# Fitting a helical minibinder to a DUF952 protein

How can one small protein cover a greasy patch, follow a loop that offers little but backbone, and suit both acidic and basic side chains nearby? That is the problem this site on a DUF952 domain-containing protein poses for a 71-residue minibinder, which meets it with helices 1 and 3. All structures and binding changes here are computed predictions, not experimental observations.

The target sequence: MSARIIFHMAPAERWTMWPAHEPYVPAEFAVDGFVHCTEGEELMVRVANALYRGTPGDFVLLVIDVERLTVPVRWERPAGTPLAPLFPHIYGPINPEAIVEVRRIERDVDGAFLL

The starting binder: SAEELLRRFIAFMILLSRLYLRLRKAVGQDRARELVREFVASLRGELGEDLSNAVEANLDEFFREVDERHR

Each trial is compared with the reference, the best design so far. Target residues are always marked as such, and all others belong to the binder.

## The loop and the acidic edge

F62 rests against target A79. What does the replacement F62→I do? The design ranks far worse, and no reliable bound arrangement emerges. A broad ring may cover the small alanine in a way that a branched chain cannot.

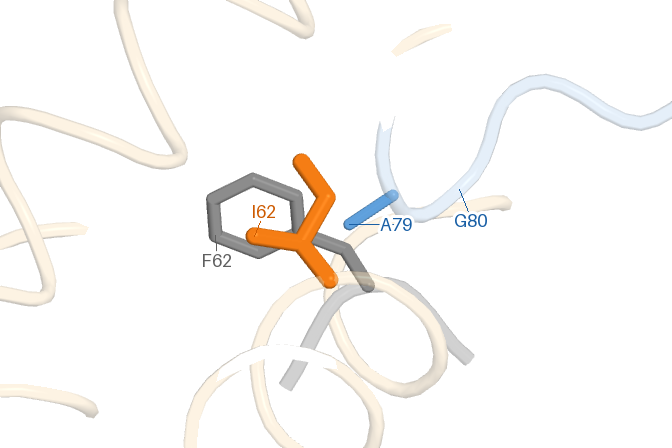
F62→I overlaid on the reference pose near target A79 and G80, with the old side chain gray, the new one orange and target residues blue. Throughout, dashed lines are the polar contacts of just the one model drawn; some don't hold up in repeat predictions, and the text doesn't count them.

M13 lies along target G80 and T81 in the same loop. How does M13→R fare? Predicted affinity falls sharply, and the binder's placement becomes uncertain. Methionine may fit this shallow, uncharged surface particularly well.

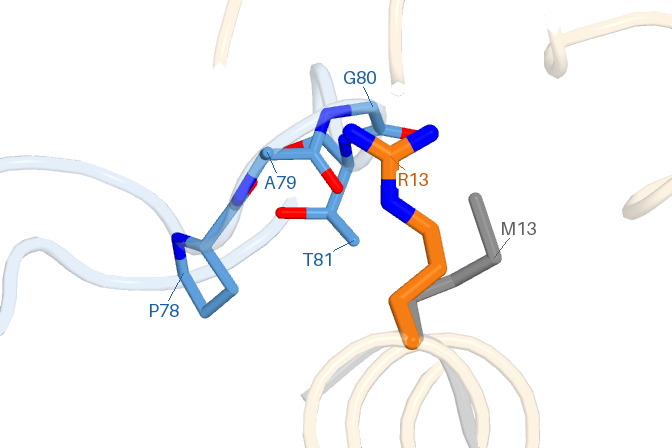
M13→R overlaid on the reference pose beside target G80 and T81.

R22 touches target V31 and forms a salt bridge with target D32. What follows from R22→P? The variant ranks far worse, with no dependable pose. Proline removes the charge and lacks the backbone NH that a helix uses, and either could matter.

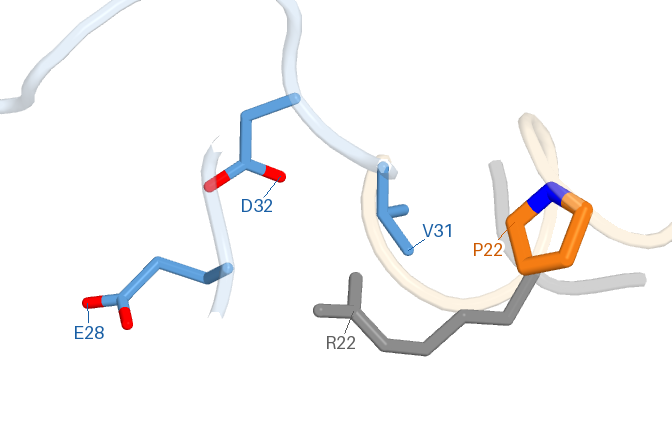
R22→P near target E28, V31 and D32.

R18 hydrogen-bonds to target H36, while F62 meets target A79. What if R18→I and F62→M come together? Predicted affinity is much lower, and the complex is poorly defined. Isoleucine's side chain cannot hydrogen-bond and methionine has no ring, but their effects cannot be separated.

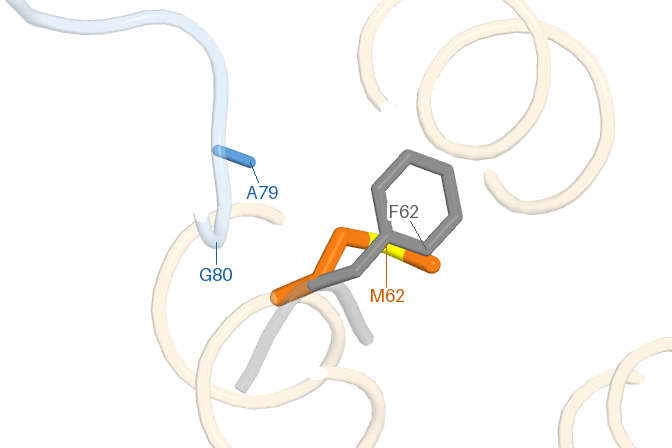
F62→M beside target A79 and G80.

## The end of helix 3 and its surroundings

E65 touches target A79 and hydrogen-bonds to the backbone of target G80. Does E65→Y suit this spot? It ranks far worse, leaving the new contacts unknown. A compact carboxylate probably engages that backbone more readily than a bulky ring does.

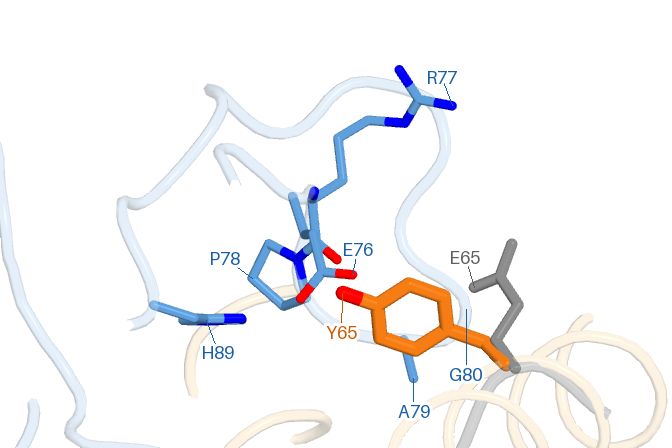
E65→Y overlaid on the reference pose near target A79 and G80.

R69 pairs with target E76 and hydrogen-bonds to the backbone of target R77. Beside it, H70 bonds to the backbone of target D32 and touches target F34. What comes of R69→H with H70→Y? Predicted affinity falls steeply, and no clear pose remains. Short, mostly neutral histidine may be a poor substitute for arginine, though the tyrosine could also contribute.

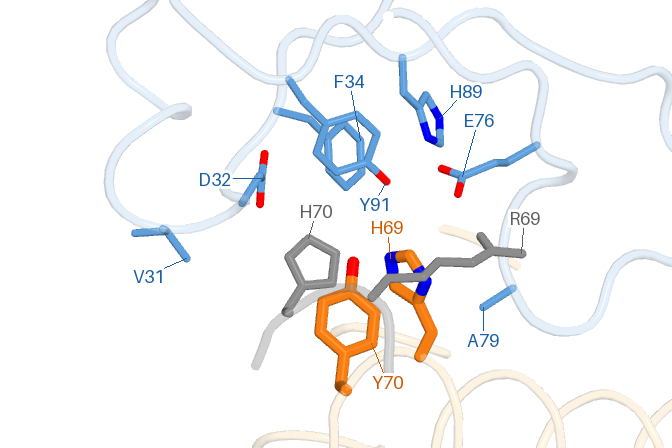
R69→H and H70→Y near target D32, F34 and E76.

L21 sits against target V31 and D32, and F62 against target A79. How do L21→R and F62→L perform? Together they rank far worse. With the geometry uncertain, nothing shows the arginine reaching the aspartate, and either replacement could be responsible.

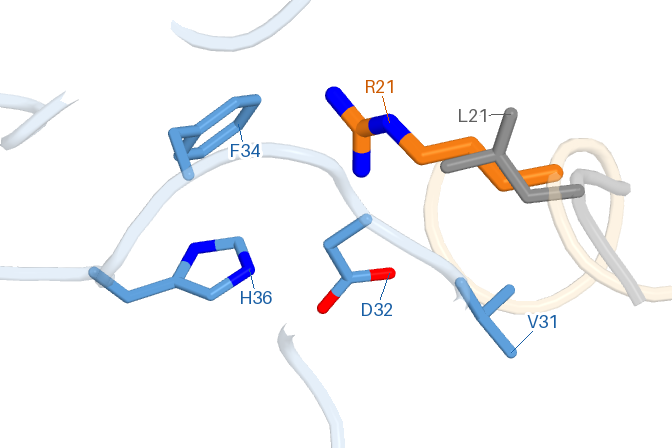
L21→R near target V31, D32 and F34.

What happens when R69, the partner of target E76 and R77, changes alone through R69→K? Predicted affinity is far lower, and the binder cannot be placed reliably. Positive charge seems insufficient: arginine's longer reach and forked tip may let it engage a carboxylate and a backbone at once.

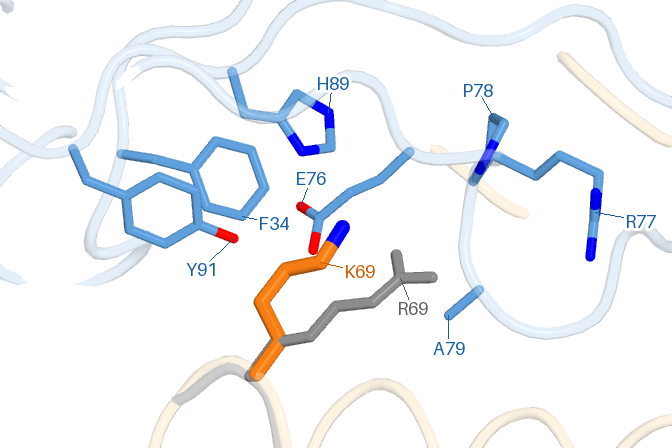
R69→K overlaid on the reference pose near target E76 and R77.

## From the nonpolar patch to the rim

L15 leans on target L51. Where does L15→I leave the design? It ranks far worse and lacks a convincing pose. Isoleucine branches closer to the backbone and favors helices less, but the contacts do not explain so large an effect.

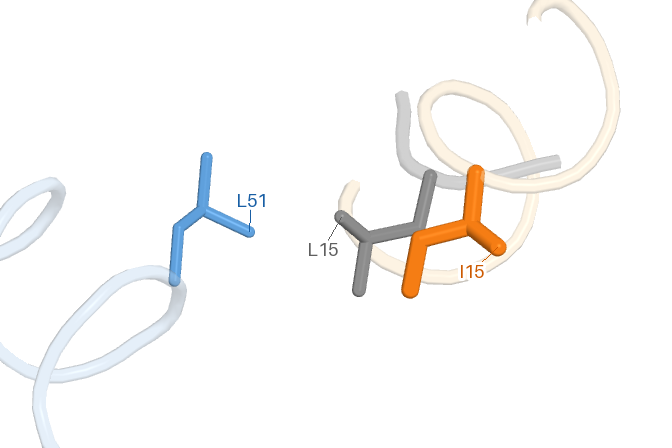
L15→I beside target L51.

Back at target G80 and T81, how does M13→L compare with the methionine lying there? Predicted affinity falls a long way, with no trustworthy contacts to inspect. Since both leucine and arginine do poorly, methionine's slender, uncharged chain may matter more than greasiness alone.

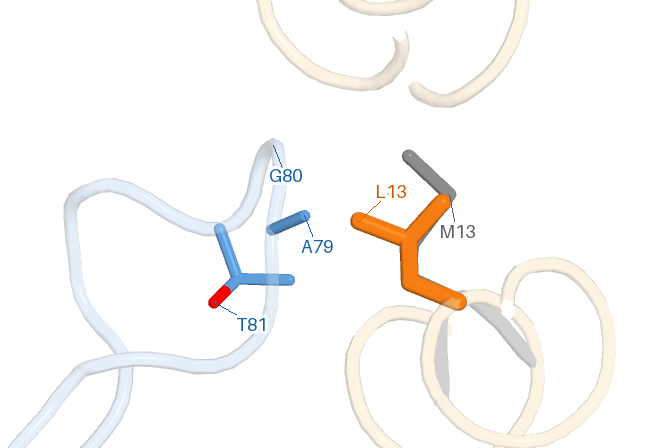
M13→L overlaid on the reference pose beside target A79, G80 and T81.

E65 bonds to the backbone of target G80, and R69 engages target E76 and R77. What is the effect of E65→F with R69→A? The pair ranks far worse, and its position on the target is unresolved. Neither new side chain can make those polar interactions, a plausible cause given the single replacements at these positions.

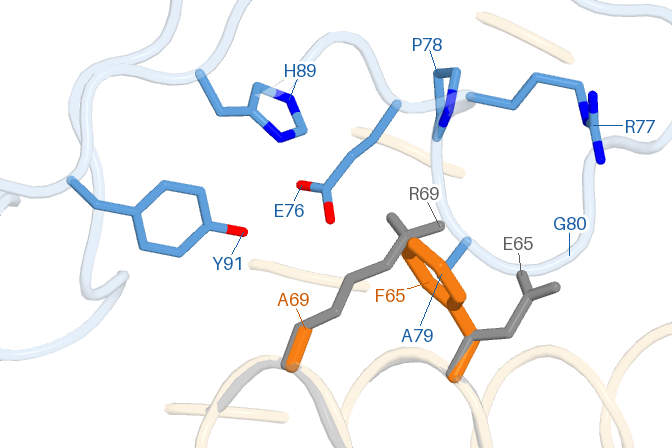
E65→F and R69→A overlaid on the reference pose near target E76, R77 and G80.

R22 meets target V31 and D32. What does R22→L bring? Predicted affinity is much lower, without a well-defined complex. Leucine is comfortable in helices, so losing arginine is the simplest explanation shared with the proline trial.

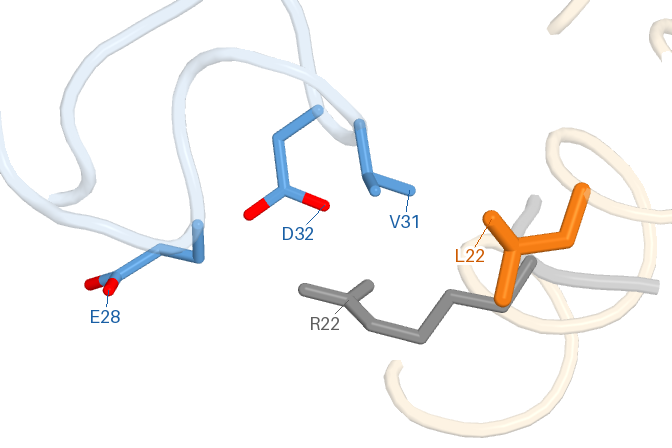
R22→L near target E28, V31 and D32.

E3 has no steady partner in the reference, while F62 covers target A79. How do E3→K and F62→R turn out? They rank far worse and yield no credible pose, so the starting design remains the reference. Every variant lacking F62 fares badly, which suggests that the ring matters, although the charge reversal at position 3 may contribute here.

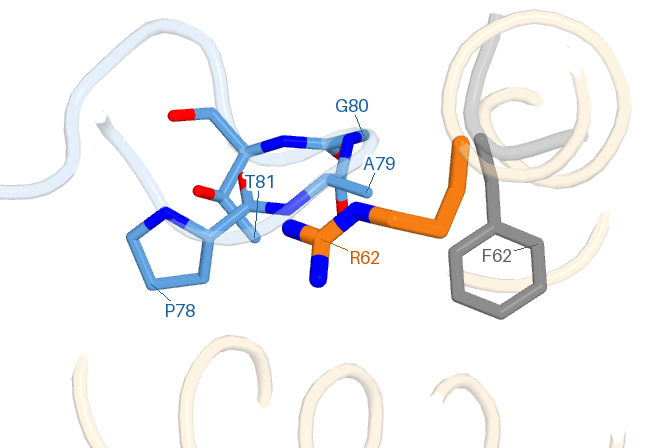
F62→R overlaid on the reference pose near target A79 and G80.

H70 lies against target D32 and F34 and hydrogen-bonds to the aspartate's backbone. What does H70→Q change? Predicted affinity rises, and this design becomes the reference. Q70 keeps the hydrogen bond while giving up the packing. A flexible amide may make that bond more comfortably, though the contacts alone do not account for the gain.

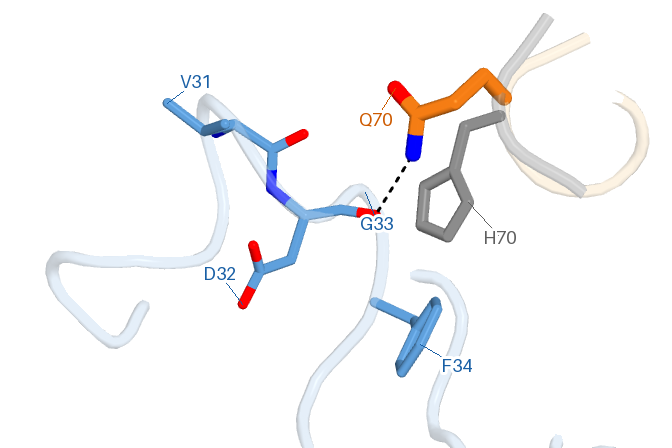
H70→Q near target D32 and F34.

Neither L5 nor E61 touches the target consistently. What results from L5→F with E61→R? The design ranks better, and both replacements join Q70 in the reference. F5 still has no steady partner, whereas R61 lies against target G80 and P82. Wider coverage of the loop may help, but this trial cannot assign the credit to either replacement.

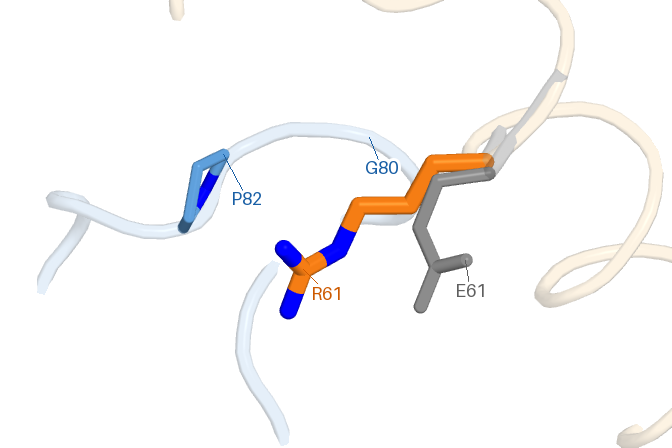
E61→R beside target G80 and P82.

## The face of helix 1

R7 sits close to target R46, another positive side chain. How does R7→I fare? Predicted affinity is higher, and I7 is carried into the reference. It nestles against target R46 and V47. Nearby, L6 now reaches target L83, I10 meets target F87 and A11 meets target A50, while L21 loses touch with target D32. Trading charge repulsion for nonpolar contact probably lets the helix settle closer.

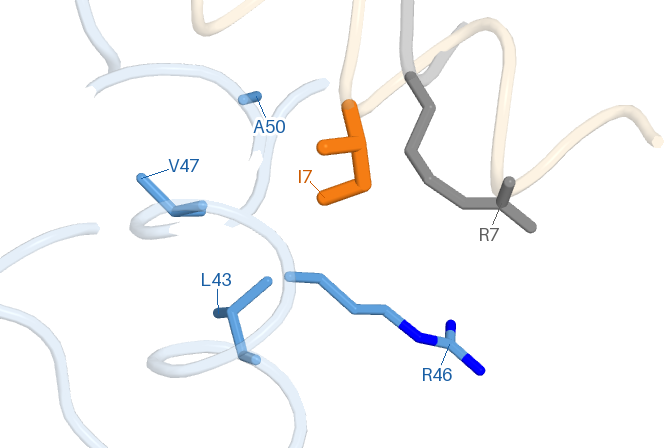
R7→I near target L43, R46, V47 and A50.

M13 still spans target G80 and T81. What does M13→F do in this setting? It ranks worse, so methionine stays. F13 touches only target T81. Although F62 picks up target G80, N58 loses target G80 and P82, and Q70 loses its hydrogen bond. The rigid ring may shift the binder, again suggesting that the loop prefers methionine's shape.

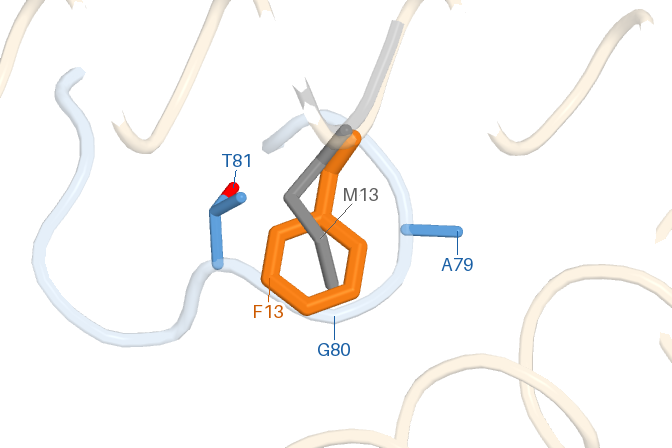
M13→F beside target A79, G80 and T81.

I14 sits among target H36, L51 and P78. What happens with I14→Y? Predicted affinity falls, and the reference stands. Y14 keeps target H36 and L51 but loses target P78. R69 gains target F34, while L6 leaves target L83 and R18 no longer lies snugly against target E28 and D32. Tyrosine may be too bulky for this space.

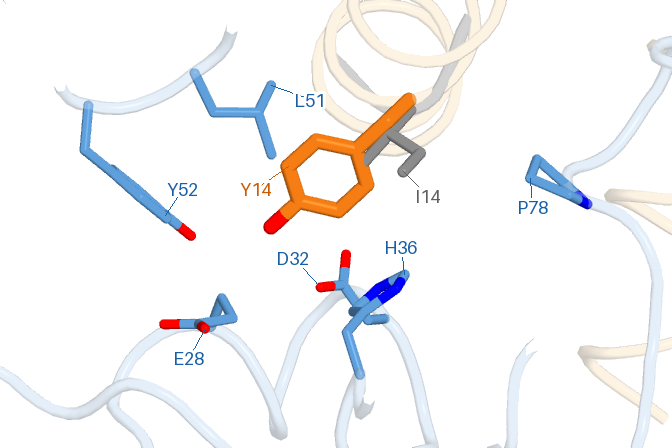
I14→Y among target H36, L51, Y52 and P78.

A11 touches target A50 and L51, and R18 in this reference contacts target E28 and forms a salt bridge with target D32. What do A11→L and R18→V produce? The variant ranks far worse and is not kept. L11 meets target R46, V47 and A50, but V18 has no steady partner. New contacts appear elsewhere, including I10 with target P85 and I14 with target F87, yet E3 loses a salt bridge to target R46, L6 leaves target L83 and I14 leaves target H36. Lost charge pairing, crowding at position 11, or both could be the cause.

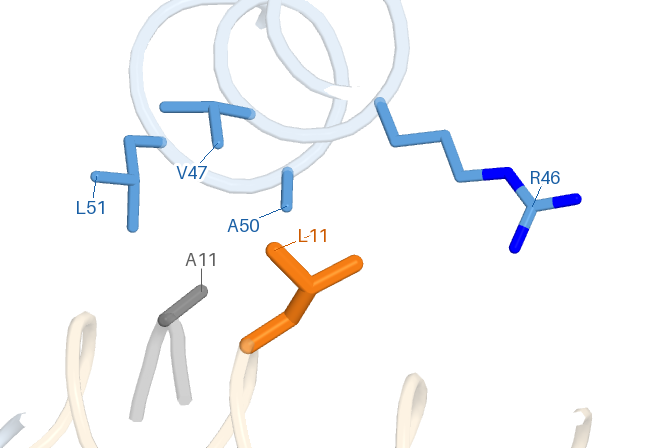
A11→L near target R46, V47, A50 and L51.

## The whole interface

The best design carries L5→F, R7→I, E61→R and H70→Q. It ranks far better than the start, and its interface is predicted with confidence.

Its sequence: SAEEFLIRFIAFMILLSRLYLRLRKAVGQDRARELVREFVASLRGELGEDLSNAVEANLDRFFREVDERQR

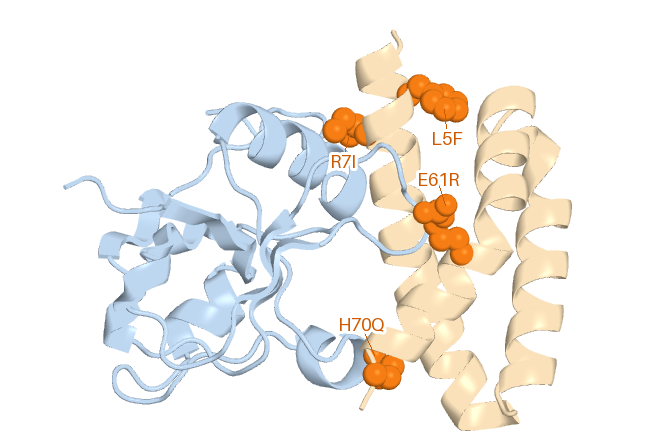
The final complex, with the target pale blue, the binder pale orange and side chains that differ from the start as orange spheres.

Along helix 1, the predictions favor a nonpolar face. I7 lies against target R46 and V47, while I10, a small A11, I14 and L15 cover the patch around target L51 and F87. Charges flank that face, with E3 opposite target R46 and R18 opposite target D32. Arginine is also preferred at position 22, although in the final model it touches only target V31.

Along the target's loop, the predictions favor slender M13 and aromatic F62, with N58 and R61 extending the coverage. They also favor side chains that can hydrogen-bond to exposed target backbone: E65, Q70 and R69, which additionally pairs with target E76.

They argue against a positive charge facing target R46, aromatic bulk at positions 13 and 14, and the loss of polar partners at positions 22, 65 and 69. Even conservative replacements such as L15→I and R69→K deserve caution, though their large predicted costs may partly reflect a fragile starting interface.